Mutating a nanobody against endonuclease MutS2

Target, from bacterial endonuclease MutS2: MEKGAPPPAAVAIAAPPAPARPAEEIEVRGLTVDEALPLVESYLDTAFRAGLERVRIVHGKGSGTLRRVVRETLSRHPLVKSYATAPPQQGGEGVTVVELAR

Starting nanobody: EVQLVESGGGLVQPGRSLTLSCAASGFTNTIPLSGWYRQAPGKQRELVAAIASDFLYYADSVKGRFTISRDNAKNSIYLQMNSLRPEDTALYYCARIVLYSSGGSERYWGQGTQVTVSS

Predicted starting complex, target first:
Amino acid sequence: MEKGAPPPAAVAIAAPPAPARPAEEIEVRGLTVDEALPLVESYLDTAFRAGLERVRIVHGKGSGTLRRVVRETLSRHPLVKSYATAPPQQGGEGVTVVELAR
Amino acid sequence: EVQLVESGGGLVQPGRSLTLSCAASGFTNTIPLSGWYRQAPGKQRELVAAIASDFLYYADSVKGRFTISRDNAKNSIYLQMNSLRPEDTALYYCARIVLYSSGGSERYWGQGTQVTVSS
Repeated sequence: MEKGAPPPAAVAIAAPPAPARPAEEIEVRGLTVDEALPLVESYLDTAFRAGLERVRIVHGKGSGTLRRVVRETLSRHPLVKSYATAPPQQGGEGVTVVELAR
Repeated sequence: EVQLVESGGGLVQPGRSLTLSCAASGFTNTIPLSGWYRQAPGKQRELVAAIASDFLYYADSVKGRFTISRDNAKNSIYLQMNSLRPEDTALYYCARIVLYSSGGSERYWGQGTQVTVSS
């Protein structure tokens, strides 16, 4: 639709730089398992490459299904050193704190 | 603001192929999950395929027949639907679930494109 193309015709580096560092927390509450798992996998990879050592996954309490499946993924994930429930003041059972390898 | 526009639906015979496209506007430097959902008459909307970076999901009913792909330069995702069956008849929706660098998230839907598989 746009006339003349958004980037310069001769040299087009259209995409702006990615943020230098992803957030140290993601929220997956309200997502189905099938939506959440690819997002968590992608996030863990991005966080590791950015040098983060610890991240938080906010999955909520609900029926416990999302928490359980996320933790199953974490337990077998090569970039995850360990994980644990957040302290009560920091979300408790609705949040999993993840220590990344390295 | 993010808007999603689907195209490529239509009426096709069983065994044929279609490619659905979803063009996004307003999408920027977030870590997106992009997906195709479908809703047949009288049924609930179901996730058919999704992509986040290199991580993929397919519903069992479409594995081996459908392929999701992404073209970041065109800010678009696609669903290649091969070996179509009458049970694939549905209104197909593009959706994005984004995780912002601030930690927040949002879900966006397109308007839908009809796919009908019938003799």

The site combines a target helix, which carries acidic D34 and E35 beside nonpolar P38 and L39, with a neighboring strand and loop running from I26 to L31. Numbering is sequential along each chain, not by an antibody scheme. All structures and binding effects are computed rather than measured. Each design mutates the reference, meaning the best nanobody so far.

1. The Y57D+R107H variant is predicted to engage the target far less strongly than the starting reference. Framework Y57 hydrogen-bonds to target D34, and R107 in CDR3 forms a salt bridge with target E35. The variant cannot be placed reliably. Aspartate may repel D34, and histidine is mostly uncharged, but the two effects cannot be separated here.

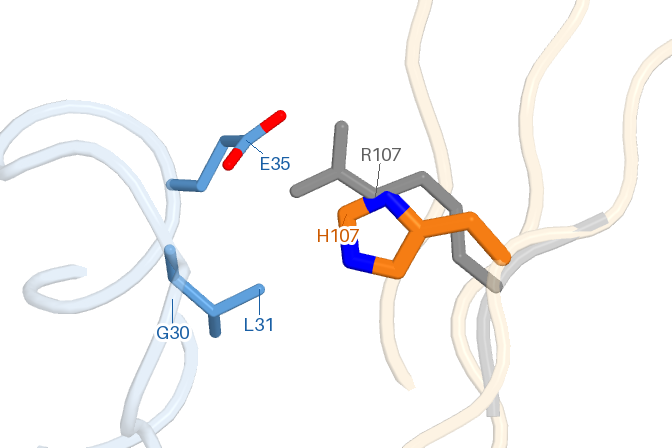
R107H, overlaid on the reference pose, is shown with the old side chain gray, the new one orange and target G30, L31 and E35 blue. The close-ups each come from a single predicted structure, whose polar contacts are dashed; the text counts only contacts that most of the models share.

2. Predicted affinity for S105N is greatly improved. The CDR3 serine only grazes target E27, whereas asparagine hydrogen-bonds to the backbone of target E27 and R29 and rests against L31 in a shifted pose. Its longer amide side chain plausibly reaches backbone groups that serine cannot. This design becomes the reference.

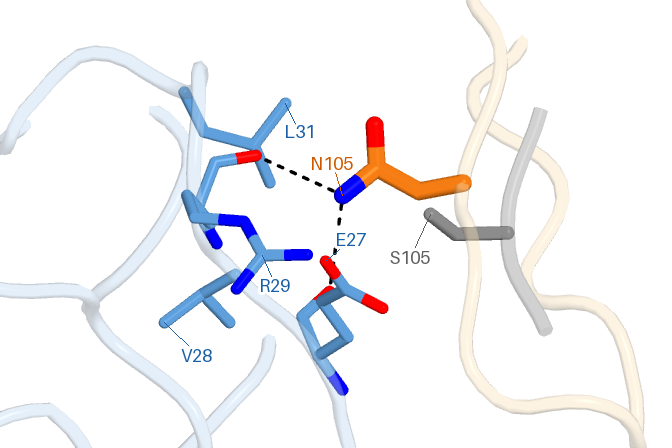
S105N is shown beside target E27, V28, R29 and L31.

3. The R107Y variant is expected to bind far worse. In the reference, R107 pairs with target E35 and hydrogen-bonds to the backbone of target G30. With tyrosine, no dependable binding geometry emerges, probably because a neutral ring cannot replace the charge pair.

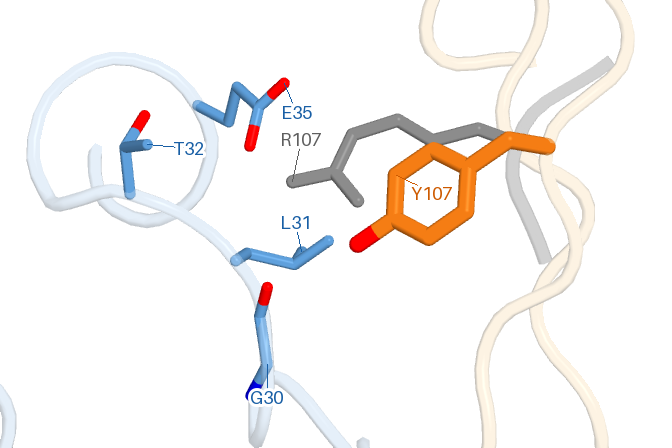
R107Y is overlaid on the reference pose near target G30, L31, T32 and E35.

4. Y57R+R107W severely impairs predicted binding. It replaces the side chains that engage target D34 and E35, and leaves the pose uncertain. Although arginine at 57 might seem to suit an acidic neighbor, any such benefit fails to rescue the pair.

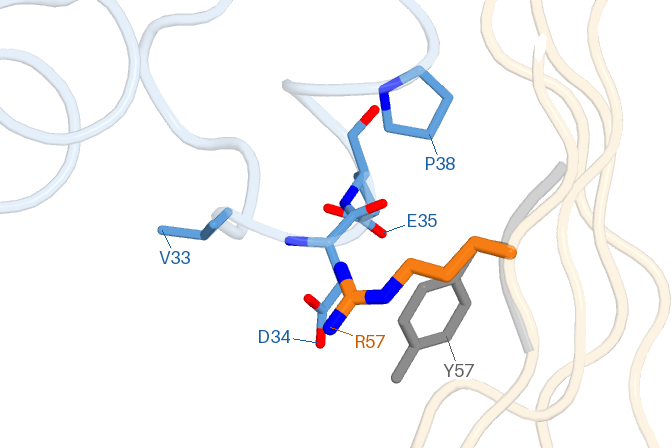
Y57R is overlaid on the reference pose near target V33, D34, E35 and P38.

5. In this binder, I97Q sharply reduces computed binding. I97 in CDR3 lies against target L31 and E35, and the glutamine variant has no trustworthy placement. A polar amide is presumably a poor substitute for a branched hydrocarbon next to leucine.

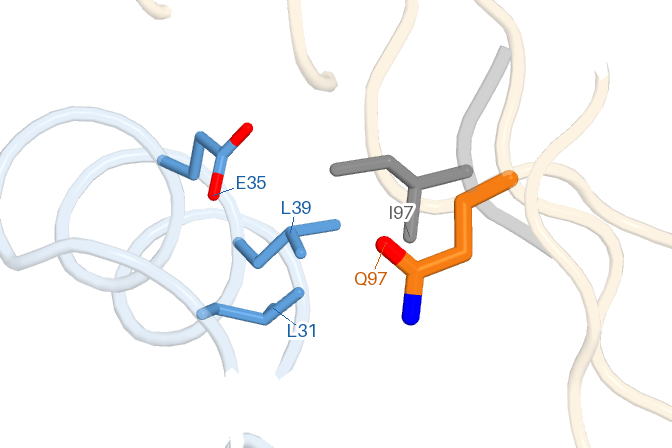
I97Q is overlaid on the reference pose near target L31, E35 and L39.

6. With A52F+G103N, the modelled complex seems far more loosely bound. A52 in CDR2 sits against target P38 and L39, while G103 in CDR3 only brushes target E27. The new contacts cannot be assigned with confidence. Crowding by phenylalanine is a reasonable guess, though G103N may contribute.

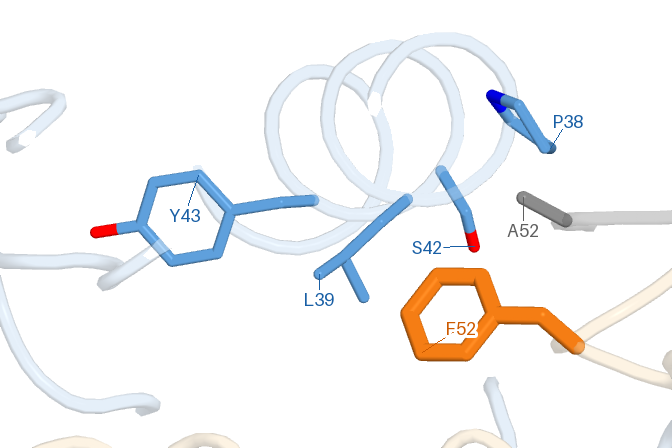
A52F is shown with target P38, L39, S42 and Y43.

7. The G104S+N105T variant is predicted to engage the target about as strongly as the reference. Position 104 loses its backbone hydrogen bond to target E27. T105 still bonds to the E27 backbone but trades target R29 and L31 for I26. As the pose shifts, binder P32 and L99 gain target L39 and Y43 respectively, binder F55 leaves target P38, and binder D54 nears the like-charged target D45. Gains and losses may cancel, and the reference stays.

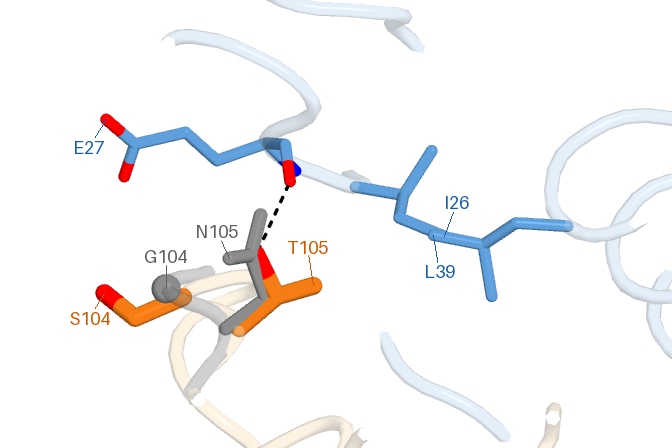
G104S+N105T is shown near target I26, E27 and L39, with the old binder overlaid on the new pose.

8. Predicted affinity for S53F+F55Y is badly compromised. In CDR2, F53 makes fuller contact with target S42 than serine does, but Y55 keeps only target P38 and E41, giving up S42 and D45. The added bulk may displace the loop. New contacts in the shifted pose, from binder A52 to target S42 and binder Y57 to target P38, do not compensate.

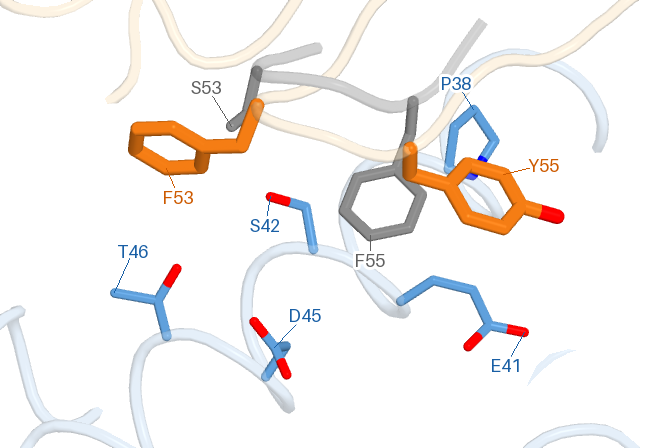
S53F+F55Y is shown with target P38, E41, S42, D45 and T46.

9. The N105I variant is expected to bind far worse. Isoleucine still touches target L31, but its side chain cannot hydrogen-bond to the backbone of E27 or R29. The pose shifts, and binder I97 loses target E35. Several contacts form elsewhere, yet they apparently cannot replace the polar attachment at 105.

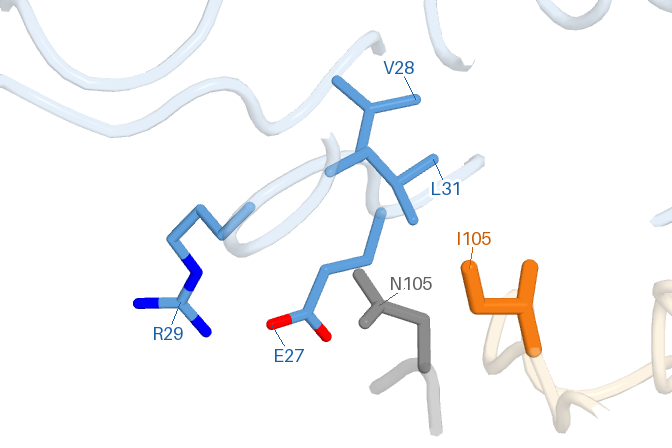
N105I is shown beside target E27, V28, R29 and L31.

10. G104S alone improves predicted binding. Glycine's backbone hydrogen bond to target E27 disappears, and serine makes no lasting contact, so local interactions do not explain the gain. It may come from the shifted pose, in which binder I31 and L99 reach target Y43 and binder S53 meets target S42, although N105 loses target R29 and L31. This design, carrying G104S+S105N, becomes the reference.

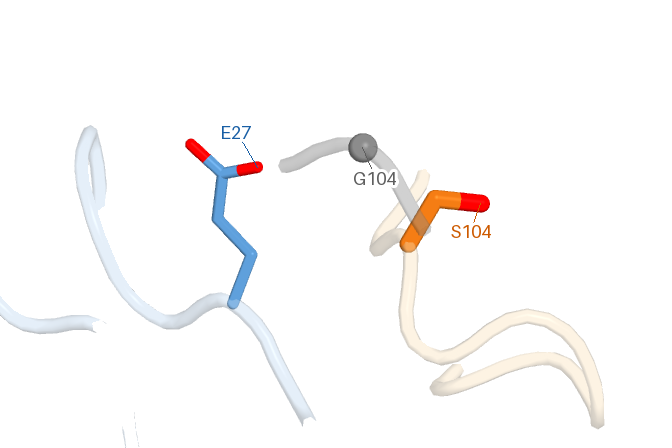
G104S is shown with target E27.

11. In this binder, R107H greatly reduces computed binding. Arginine supplies the salt bridge to target E35, and the histidine variant has no reliable pose. Histidine is shorter and largely neutral, so this result, like that for tyrosine, suggests a need for a long, positive side chain.

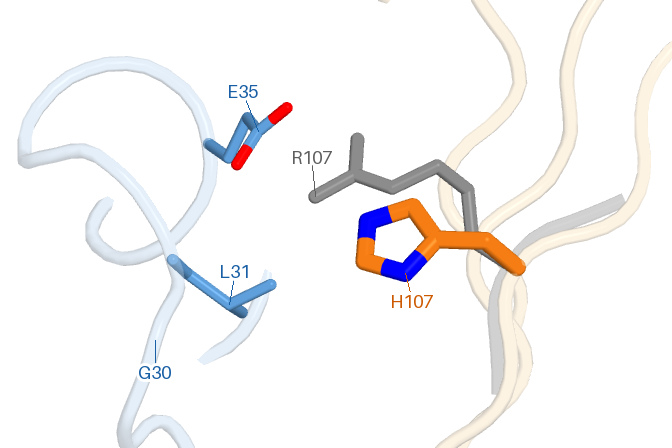
R107H is shown with target G30, L31 and E35.

12. With L33M+S53G, the modelled complex seems about as tightly bound. The pose shifts, and M33 in CDR1 keeps target E35 and P38 but loses L39, while G53 retains only a glancing contact with target S42. Flexible, nonpolar methionine appears an adequate stand-in for leucine here. Neither mutation is carried forward.

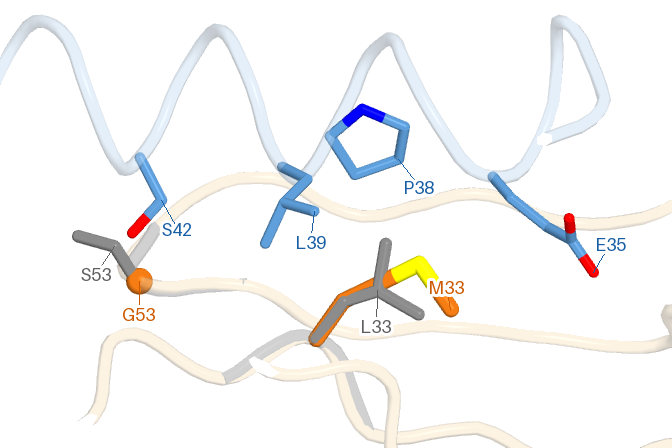
L33M+S53G is shown near target E35, P38, L39 and S42, with the old binder overlaid on the new pose.

13. The P32N+S104G variant is predicted to engage the target more strongly than the reference. Position 32 in CDR1 scarcely meets target L39 before or after, while the restored G104 regains its backbone bond to target E27. In the shifted pose, binder A52 and I97 gain target L39, and N105 recovers target R29. Binder S53, L99 and G103 lose target S42, Y43 and E27 respectively. Only P32N distinguishes this sequence from design 2, so it probably helps, perhaps by altering the loop's shape. This design becomes the reference.

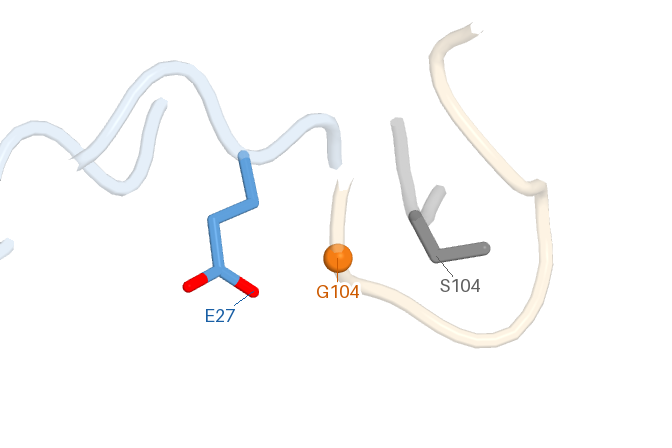
S104G is shown with target E27.

14. Predicted affinity for N105T is compromised. Threonine keeps the hydrogen bond to the backbone of target E27 but loses R29 and L31, presumably through shorter reach. Binder G104 also loses target E27, and A52 loses target L39, although binder Y37 settles against target E35. In design 7, G104S may have masked this cost.

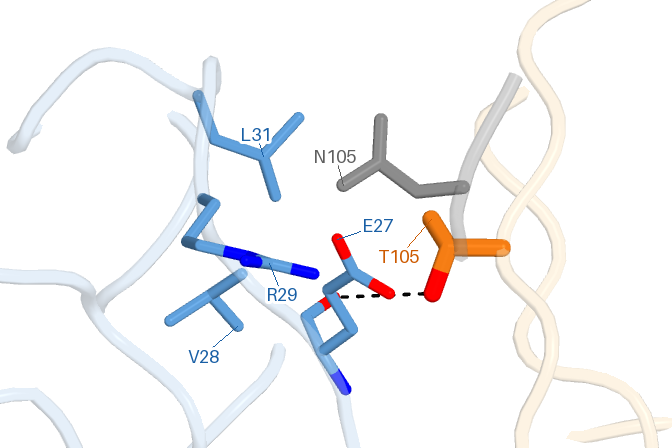
N105T is shown beside target E27, V28, R29 and L31.

15. The N105R variant is expected to bind worse. Arginine preserves the bonds to the backbone of target E27 and R29 and lies against E27 and L31. However, the pose shifts, separating binder A52, I97 and G104 from target L39, L31 and E27 respectively. The longer side chain seems to satisfy its own partners at the expense of contacts elsewhere.

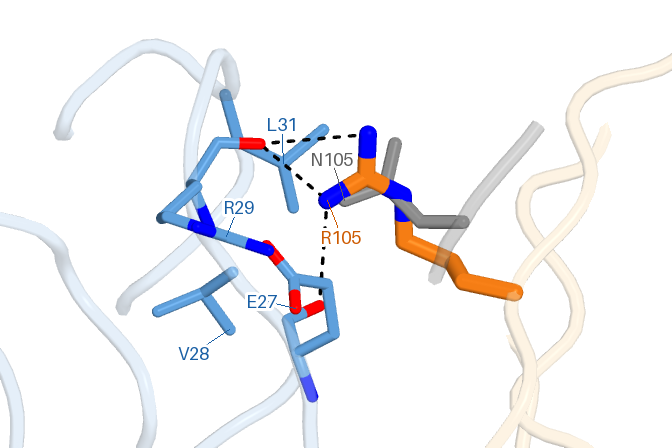
N105R is shown beside target E27, V28, R29 and L31.

16. L33Y severely impairs predicted binding. Tyrosine keeps target E35 and L39 but loses P38, and nearby binder I31 loses target Y43 and T46. The rigid ring probably fits poorly where leucine or methionine is accommodated, disturbing CDR1 along the helix.

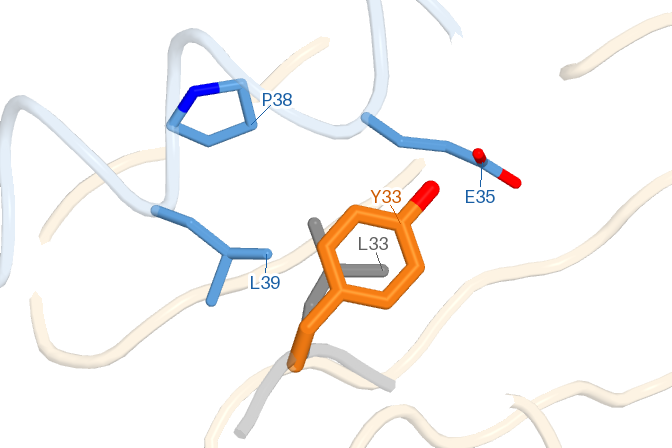
L33Y is shown near target E35, P38 and L39, with the old binder overlaid on the new pose.

The best overall is design 13, which differs from the start by P32N+S105N and is predicted to bind far better, with a confidently modelled interface.

Final nanobody: EVQLVESGGGLVQPGRSLTLSCAASGFTNTINLSGWYRQAPGKQRELVAAIASDFLYYADSVKGRFTISRDNAKNSIYLQMNSLRPEDTALYYCARIVLYSSGGNERYWGQGTQVTVSS

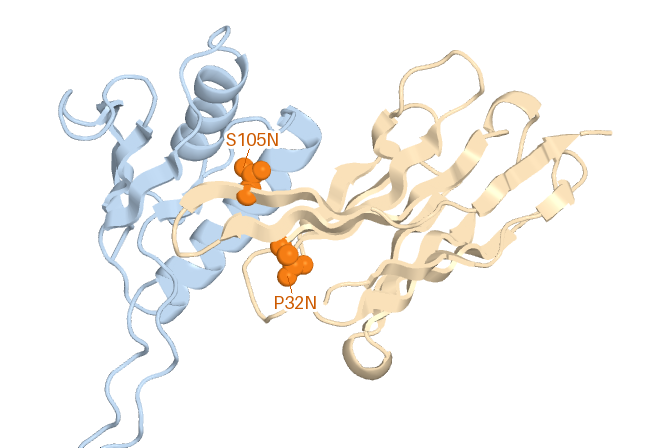
The final complex is shown with the target pale blue, the binder pale orange and the P32N and S105N side chains as orange spheres.

Against this target, the predictions favor a nonpolar core bordered by specific polar contacts. Binder L33, A52, I97 and L99 cover the patch formed by target I26, L31, P38 and L39, while binder I31 and F55 extend along the helix. Binder R107 supplies a positive charge for target E35, and Y37 and Y57 hydrogen-bond to target E35 and D34 respectively. At binder position 105, asparagine suits the backbone of target E27 and R29 better than any other residue tried. Asparagine is also favored at 32, apparently indirectly, and 104 accepts glycine or serine. The predictions disfavor removing the charge at 107, a polar residue at 97, a nonpolar one at 105 and an aromatic ring at 33. Enlarging CDR2 side chains or replacing Y57 also looks risky, although that evidence comes only from paired mutations.